The target is a TfoX family protein from Pseudomonadota, possibly a single domain of it: MPTKSAPPANRQFADYCCDLLSTQGPCVPKRMFGGWGIAIDGMTLAIIADVGGGEKLWLKGDEEARARFEAAGCERFTYQMKDRLASMGYYTAPEEAMDSQDAMRPWAQLALECALRARVAKPSKAAAKRAPARKPAAKASRKSPQASAKAKR

The starting design is an 88-residue minibinder: SEEEFEELVYEFYRSFKEIFELIEELGEFFHERGDEEKAAELDRLGKELMSIMSKPPTRETIREKLRRLRRIMRELRRLRRAMRRAQQ

A model of the two together, with the target as the first chain:
């Protein structure tokens, strides 16, 4: 009698976070780090993880965006050595941003900017060029017939 | 010695950063391709990484934690080779 593994913990929270971030485009949850990540256009936009203060949504950030996150009091995903600080480029949003898409929108925009910079800074594997970029209205789905490759490095 | 421990702790946190970033990169690749087996393997490796990081290393735990990180990195290098082959 084979049993499926336990149901995905926190999938409801992952779906909620996808909805909050969807002002930037279609977001999909994916399993990451034993929990969930949130992807947009093949990029990681956020992760959901507990690093000692409970499970939180951590938005993609970078050094360029750091000051904006910190000026709003956002927490940075960090681990500490005694005399050194080591951190990932992920930040919480202000707590009120978790309440609605409108409140999350500026933070989601900032996270997307950071994700896009990361893609450019690490030239990704080749994204195969689609058929000509004239938008055929009859095939307005930009997803299935076109998404087969990544940019190269 | 105290210097030796501090060097191991530095290696530990540097390794964590490398592994985290590589899991992120490979996860983006295999998840987008729908390779469920490799995506599940990456999720398992990431879960082990977070377990290793859940408590600070001590003089008694640092070598075992580093051995576990090195094993994770070897598995990630294998997955990276698979990614490179799939890009052909």
């Amino acid at each position: 009698m084979p049993t499926k593994s336990a149901p995905p913990a926190n999938r409801q929270f992952a779906d909620y976070c996808c909805d909050l971030l969807s002002t930037q485009g279609p977001c999909v949850p994916k399993r990451m780090f034993g929990g969930w990540g949130i992807a947009i256009d093949g990029m990681t936009l956020a992760i959901i993880a507990d690093v000692g203060g409970g499970e939180k949504l951590w938005l993609k950030g970078d050094e360029e965006a750091r000051a904006r996150f910190e000026a709003a009091g956002c927490e940075r995903f960090t681990y500490q050595m005694k005399d050194r600080l080591a951190s990932m480029g992920y930040y919480t949003a202000p707590e009120e941003a978790m309440d609605s898409q409108d409140a999350m929108r500026p933070w989601a925009q900032l996270a997307l900017e950071c994700a896009l910079r990361a893609r450019v800074a690490k030239p990704s594997k080749a994204a195969a060029k689609r058929a000509p970029a004239r938008k055929p209205a009859a095939k307005a789905s930009r997803k299935s017939p076109q998404a087969s490759a990544k940019a190269k490095r | 010695s105290e210097e030796e421990f501090e060097e191991l702790v530095y290696e530990f946190y540097r390794s964590f950063k490398e592994i985290f970033e590589l899991i992120e990169e490979l996860g983006e690749f295999f998840h987008e391709r729908g390779d469920e087996e490799k995506a599940a393997e990456l999720d398992r490796l990431g879960k082990e990484l977070m377990s290793i990081m859940s408590k600070p290393p001590t003089r008694e735990t640092i070598r075992e934690k580093l051995r576990r990180l090195r094993r994770i990195m070897r598995e990630l290098r294998r997955l990276r080779r698979a990614m490179r082959r799939a890009q052909q």

The site combines strands and loops of the target. One loop runs through Met32, Phe33 and Gly34, just after Lys30 and Arg31. Thr44 and Ile47 lie on strands, and a second loop region supplies Phe77, Tyr79, Met81, Met88 and Tyr90. The binder meets this surface with its first two helices. From helix 1, Phe20 rests among several nonpolar target side chains and Glu28 hydrogen-bonds to the target's Thr44. From helix 2, Asp43 pairs with the target's Arg31.

The structures here are computed rather than measured, so read every effect on binding as a prediction. Each step alters the current lead, the best design so far, and is compared with it. Substitutions always refer to the binder.

The first step makes Y10H and F16K in helix 1. Tyr10 lies against the target's Met81 and Arg84, and Phe16 against its Tyr79 and Met88. Predicted affinity is far lower, and the starting design remains the lead. The variant cannot be placed on the target with confidence. Trading two aromatic rings for more polar groups probably weakens nonpolar packing, though the two effects cannot be separated.

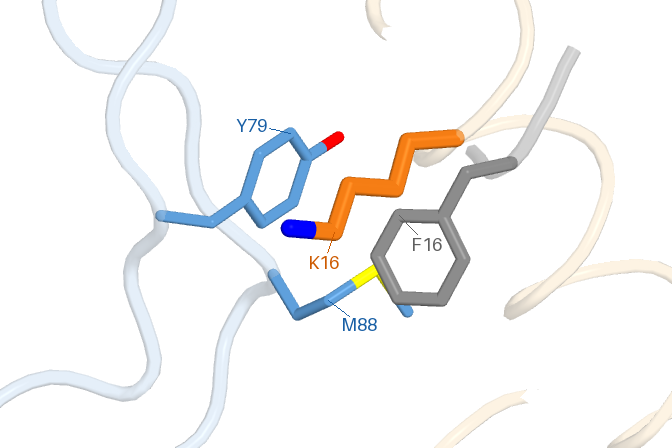
F16K near the target's Tyr79 and Met88, with the old side chain gray, the new one orange and target residues blue. Dashes in these pictures mark polar contacts in a single prediction; the description keeps to bonds found in a majority of the models.

Next comes E24I, in helix 1. Glu24 forms a salt bridge with the target's Lys60 and both hydrogen-bonds to and leans on its Tyr90. The variant scores above the starting design and becomes the current lead. In a shifted pose, Ile24 nestles against the target's Phe33, Ile47 and Tyr90, while the binder's Asp43 gains a hydrogen bond to the backbone of target Met32. Burying a carboxylate means stripping away its water, so a hydrocarbon side chain may suit this spot better, even at the price of a salt bridge.

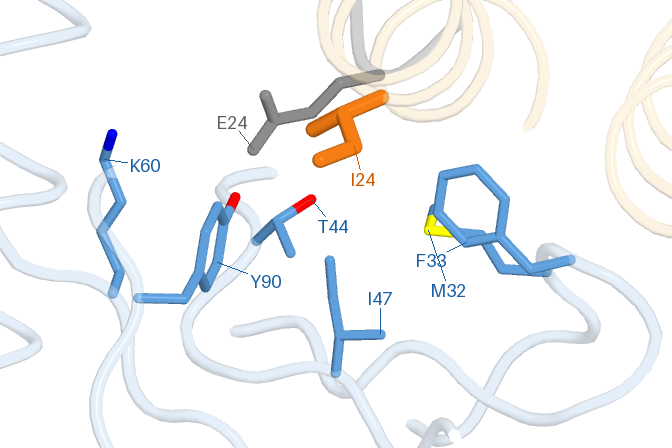
E24I among the target's Phe33, Ile47, Lys60 and Tyr90.

The third step combines F16H, F20H and G46I. Phe16 touches the target's Phe77, Tyr79 and Met88, and Phe20 its Phe33, Ile47, Phe77, Met88 and Tyr90. Gly46, in helix 2, just grazes target Phe33. This design scores far below the lead, and no reliable binding mode emerges. Histidine keeps a ring but brings polar nitrogens into a greasy patch, and isoleucine may crowd the space that glycine leaves open.

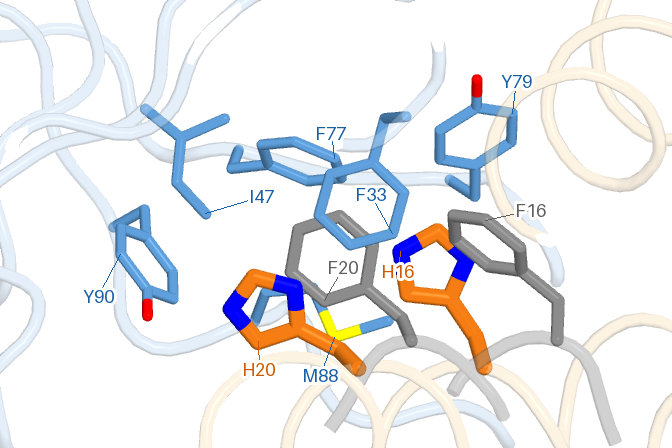
F20H and F16H laid onto the earlier pose, with the target's Phe33, Phe77, Tyr79, Met88 and Tyr90.

F20L and E28N follow. Phe20 fills that same nonpolar patch, while Glu28 touches the target's Met43 and hydrogen-bonds to the side chain and backbone of its Thr44. Predicted affinity is much lower, and the pair is dropped. The placement is again uncertain. Leucine may cover too little of the patch, and the shorter, neutral asparagine may be a poorer partner for Thr44.

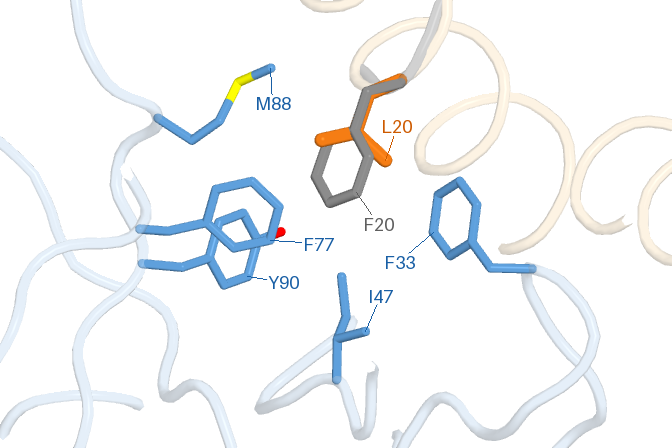
F20L laid onto the earlier pose, with the target's Phe33, Ile47, Phe77, Met88 and Tyr90.

R33I replaces an arginine in helix 1 that has no consistent contact with the target. The variant scores about level with the lead, which stays in place. Isoleucine finds no lasting partner either, as expected for a position outside the interface.

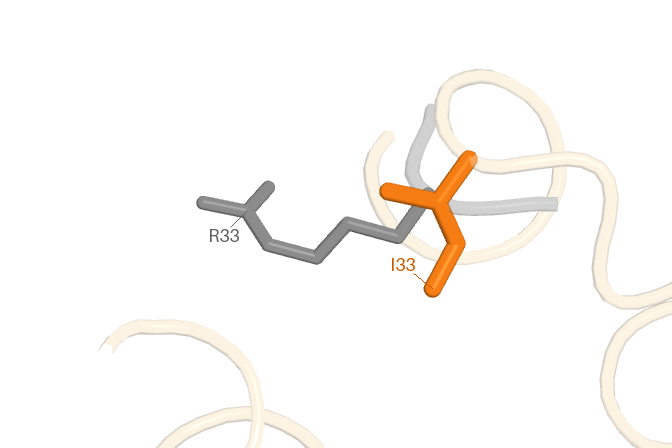
R33I, with no target residue near enough to be drawn.

The sixth step introduces two threonines in helix 1, I23T and G27T. Ile23 rests on the target's Phe33, and Gly27 only brushes its Lys30. Predicted affinity is higher, and both are carried forward. Thr23 keeps the Phe33 contact and Thr27 now meets the target's Met32, although the binder's Tyr10 and Ile24 lose touch with target Leu85 and Tyr90, respectively. Filling the gap beside Met32 is a plausible source of the gain, but neither threonine is tested alone.

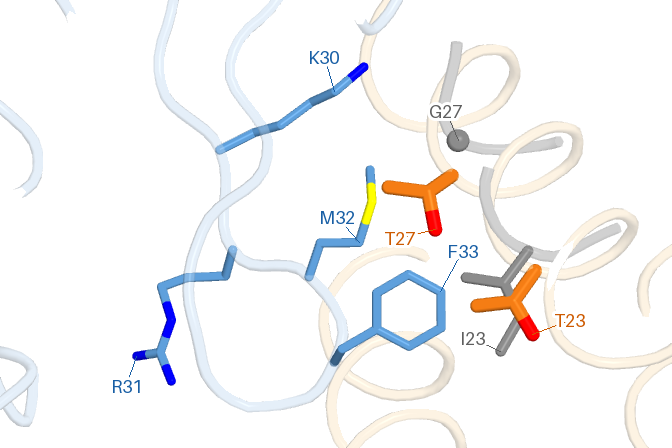
G27T and I23T beside the target's Lys30, Met32 and Phe33.

D43E and G46M both alter helix 2. Asp43 forms a salt bridge with the target's Arg31 and hydrogen-bonds to the backbone of its Met32, Phe33 and Gly34. Gly46 sits at the fringe of target Phe33. The result falls far below the lead and is discarded. The pose moves, and although Met46 lies against the target's Met32 and Phe33, Glu43 hardly reaches Arg31 and makes none of those bonds. An extra methylene may misplace the carboxylate, or the methionine may push the loop away.

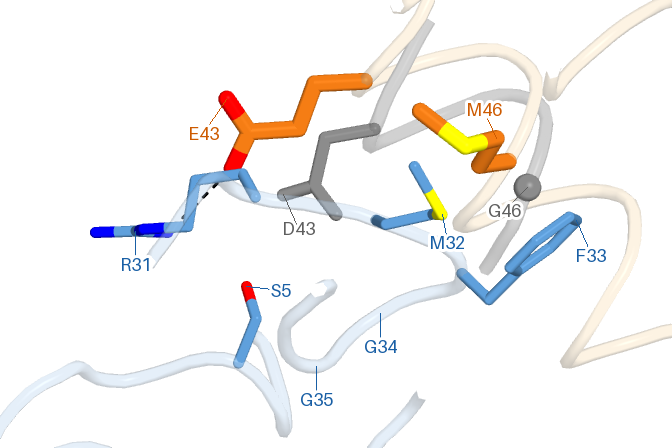
D43E and G46M along the target's Arg31, Met32, Phe33 and Gly34.

The eighth step makes K17L, T23Y and K47Q. The original residues touch the target's Met88, Phe33 and Gly34, respectively. Predicted affinity is lower, so the lead is unchanged. Leu17 still meets Met88, and Tyr23 contacts target Met32 and Phe33, hydrogen-bonding to the latter's backbone. However, the pose shifts, Gln47 only skims the loop, and the binder's Asp43 loses its hydrogen bonds to the target backbone. The bulky tyrosine may be disturbing that network.

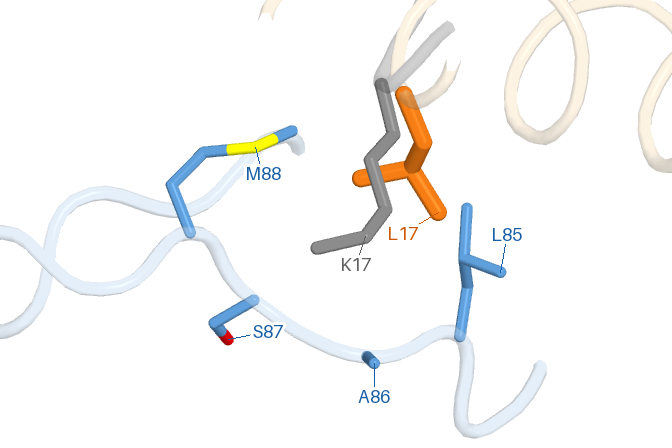
K17L near the target's Leu85, Ala86, Ser87 and Met88.

I24Q changes the isoleucine that sits against the target's Phe33 and Ile47. It scores below the lead and is not kept. Gln24 hydrogen-bonds to target Tyr90 and touches Met32, but gives up both earlier contacts. Glutamate and glutamine each bond to Tyr90 from here and each trails isoleucine, which suggests that nonpolar packing is worth more at this position.

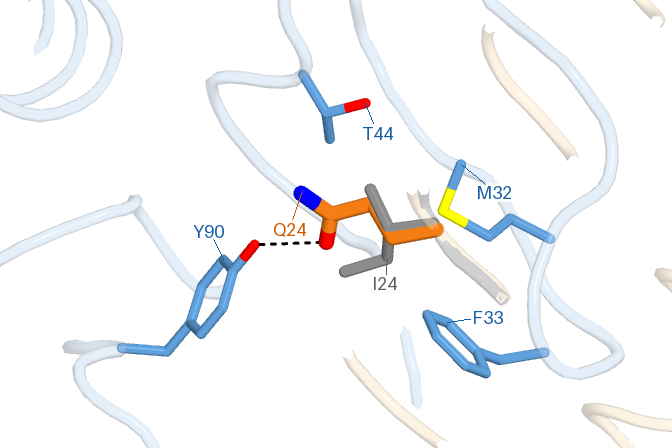
I24Q with the target's Met32, Phe33, Thr44 and Tyr90, the old binder laid onto the new pose.

The tenth step brings together Y13F, L49E and S54A. Tyr13, in helix 1, lies on the target's Tyr79 and Met81. In helix 2, Leu49 touches target Phe33, while Ser54 has no regular partner. Predicted affinity is higher, and this design takes over as the current lead. Phe13 adds the target's Leu85 to its contacts, Glu49 draws back from Phe33, and Ala54 lightly meets target Val51, Gly52 and Tyr79. As the pose shifts, the binder's Lys17 bonds to the backbone of target Ser87, and its Met53 reaches target Val51. Shedding two hydroxyls may allow closer nonpolar packing, but the credit belongs to the group.

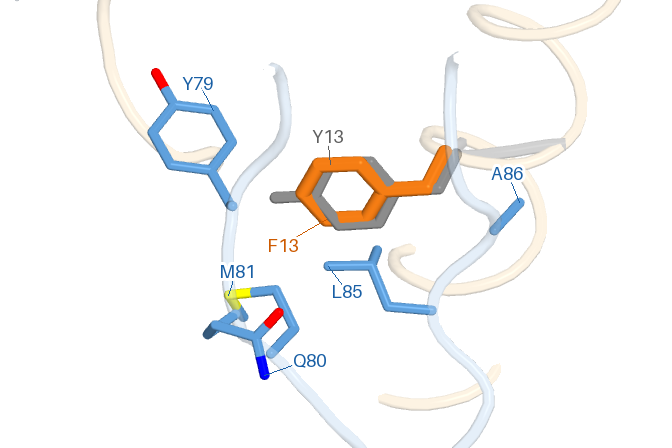
Y13F beside the target's Tyr79, Met81 and Leu85.

D43W, M50I and P56W come next. Asp43 grips the target's loop from Arg31 to Gly34, Met50 contacts its Phe33, Ala49, Val51 and Phe77, and Pro56, in the loop after helix 2, rests on its Tyr79. The trio scores far below the lead and is set aside. Trp43 lies along the target loop and makes backbone hydrogen bonds, but cannot form the salt bridge. Ile50 retains only Phe33 and Val51, while Trp56 stays on Tyr79. Losing the charge pair and methionine's long reach could both contribute.

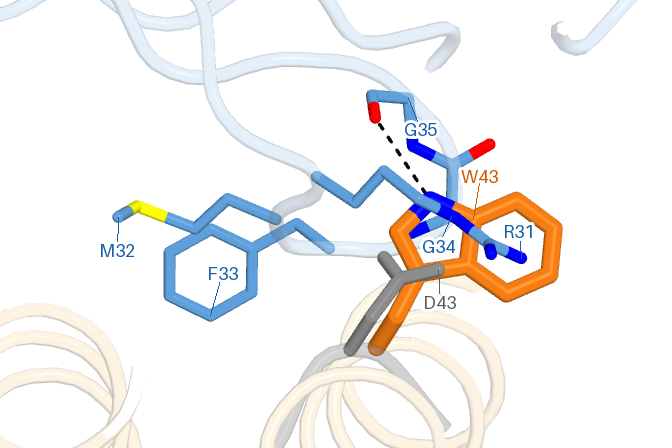
D43W against the target's Arg31, Met32, Gly34 and Gly35.

The twelfth step pairs E28V with A54M. Glu28 hydrogen-bonds to the target's Thr44, and Ala54 is in slight contact with its Val51, Gly52 and Tyr79. Predicted affinity is lower, and the lead holds. Met54 settles onto Val51 and Gly52, but Val28 touches only target Gly42. Valine's side chain cannot hydrogen-bond, so leaving Thr44 without its partner is a likely cost.

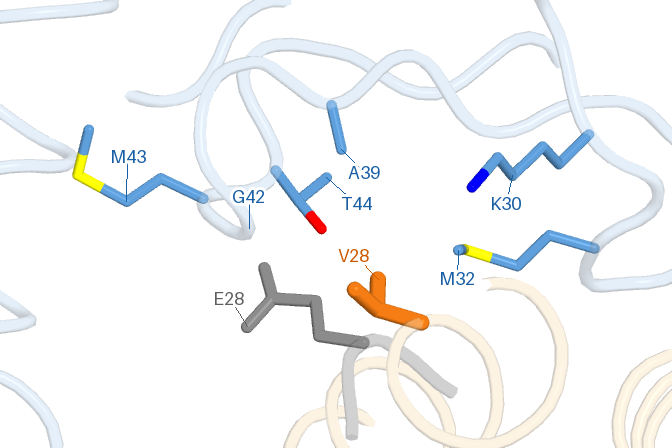
E28V near the target's Gly42, Met43 and Thr44.

M53Q and K55M lie where helix 2 runs into a loop. Met53 packs against the target's Val51 and Tyr79, and the backbones of both Met53 and Lys55 hydrogen-bond to that tyrosine. The variant scores below the lead and is left behind. Gln53 merely brushes target Thr78, Met55 has no persistent contact, and the binder's Pro56 comes off Tyr79. This end of the helix seems to loosen from the target.

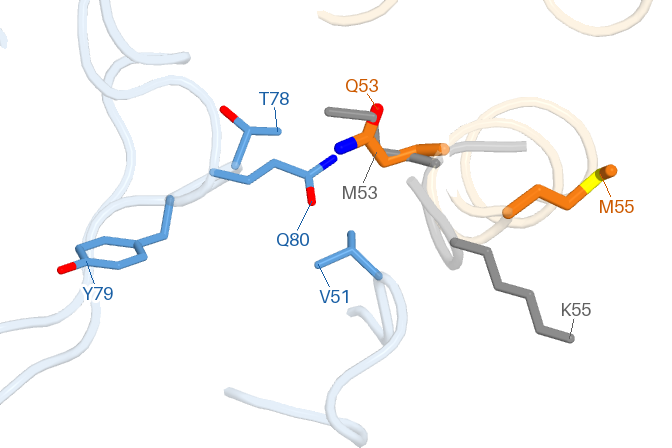
M53Q and K55M near the target's Val51, Thr78 and Tyr79.

E32W changes a helix 1 glutamate that scarcely touches the target's Gly42. Predicted affinity is essentially unchanged, and the substitution is not adopted. Trp32 meets Ala126, Lys129 and Arg130 in the target's C-terminal stretch. Rich in alanine and basic residues, that stretch may be too mobile for such contacts to count for much.

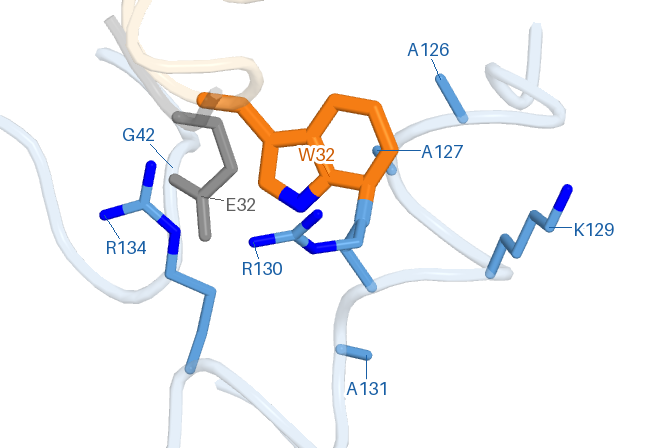
E32W with the target's Gly42, Ala126, Lys129 and Arg130.

The fifteenth step makes E32R and K55M, replacing the glutamate near target Gly42 and the lysine whose backbone bonds to target Tyr79. It scores about the same as the lead, which is retained. Neither new residue holds a contact, and the binder's Pro57 replaces Pro56 against Tyr79. Because K55M is tolerated here, M53Q is the likelier cause of the earlier drop.

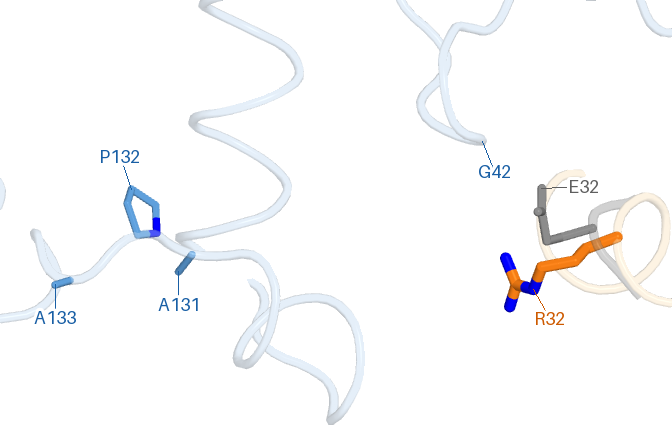
E32R near the target's Gly42, Ala131, Pro132 and Ala133.

T27Y, E28D and R33F all fall in helix 1. Thr27 touches the target's Met32, Glu28 bonds to its Thr44, and Arg33 has no steady partner. Predicted affinity is far lower, and none is kept. Tyr27 spreads over target Lys30 and Met32 and bonds to the Arg31 backbone. Asp28 preserves the Thr44 bonds and adds a salt bridge to Lys30, while Phe33 of the binder stays clear of the target. However, the binder's Asp43 loses its salt bridge to Arg31 and its bond to the Met32 backbone, perhaps because the large tyrosine disturbs the loop.

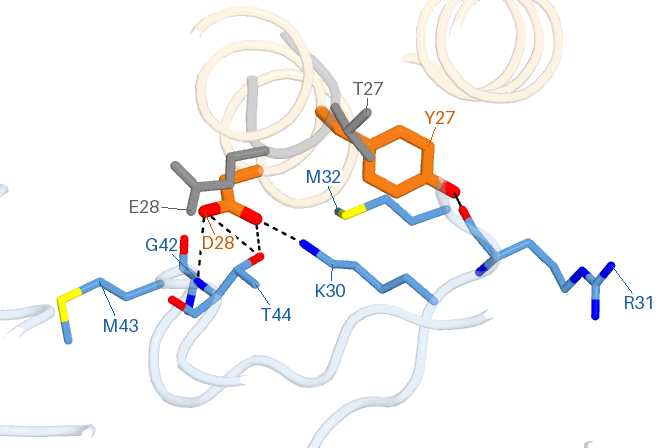
E28D and T27Y with the target's Lys30, Arg31, Met32 and Thr44.

Another step combines E6N, E25V and E49L, which restores the original leucine. Glu6 forms a salt bridge with the target's Lys82, while Glu25 and Glu49 only graze its Lys122 and Phe33. This design scores below the lead and is not taken up. Asn6 keeps a hydrogen bond to Lys82, Val25 makes no stable contact, and Leu49 returns to Phe33. Removing negative charge may weaken attraction to this lysine- and arginine-rich target.

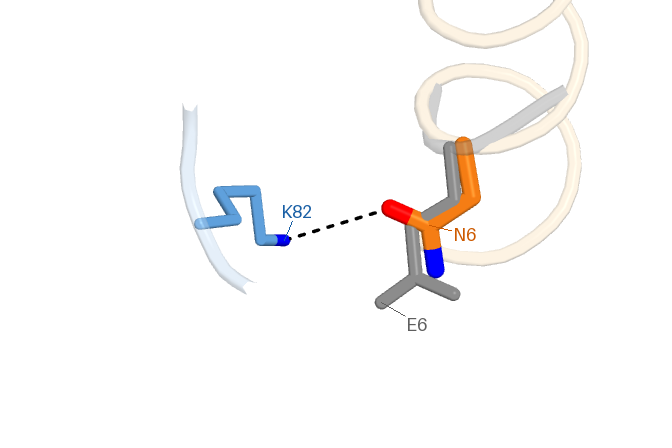
E6N and the target's Lys82, the old binder laid onto the new pose.

F20W and E28D revisit two helix 1 positions. Phe20 sits among the target's Phe33, Ile47, Phe77 and Tyr90, and Glu28 bonds to its Thr44. Predicted affinity is lower, leaving the lead as it was. Trp20 keeps those neighbors and adds target Met88, and Asp28 again pairs with target Lys30 while holding Thr44. Elsewhere, the binder's Phe13, Met50 and Met53 lose packing, and its Lys47 comes close to the like-charged target Arg31. The larger ring or shorter acid may strain the overall fit.

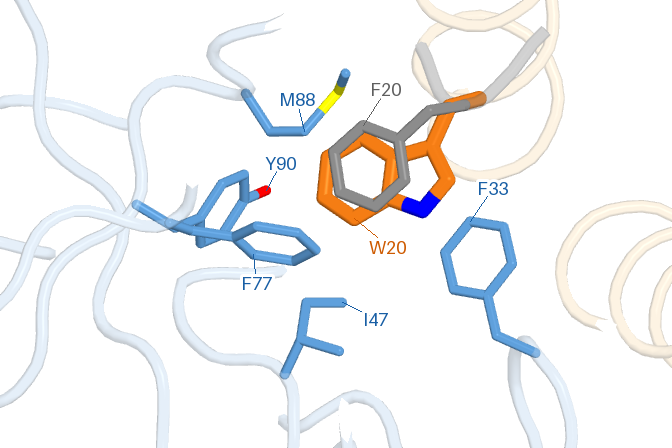
F20W among the target's Phe33, Ile47, Phe77, Met88 and Tyr90.

The best design overall comes from the tenth step and carries Y13F, I23T, E24I, G27T, L49E and S54A. Its predicted affinity is far higher than the starting design's, and its interface is modeled with confidence: SEEEFEELVYEFFRSFKEIFELTIELTEFFHERGDEEKAAELDRLGKEEMSIMAKPPTRETIREKLRRLRRIMRELRRLRRAMRRAQQ

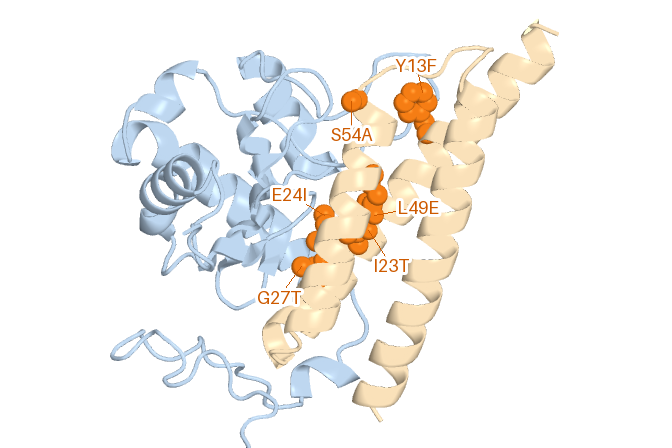
The final complex, with the target pale blue, the binder pale orange and the side chains that differ from the start as orange spheres.

The predictions favor a binder with a well-fitted nonpolar center. Phe20 and Ile24 cover the target's Phe33 and Tyr90, with Phe20 also reaching Ile47 and Phe77. Phe13 and Phe16 extend this surface over the target's Tyr79, Met81, Leu85 and Met88, and the long, flexible Met50 and Met53 reach its Val51. Modest side chains such as threonine suit binder positions 23 and 27, beside the target's Met32 and Phe33.

Around that center, the models favor well-placed acids: Asp43 for the target's Arg31 and the adjoining backbone, Glu28 for its Thr44 and, more tentatively, Glu6 for its Lys82. Every variant that replaces Phe20, Glu28 or Asp43 scores lower, although each also carries other substitutions. The predictions argue against polar residues at binder positions 16, 20 and 24, and against bulk at 23, 27 and 46, where added contacts can come with a weaker Asp43 network. Positions 32 and 33 of the binder appear tolerant, but show no predicted gain.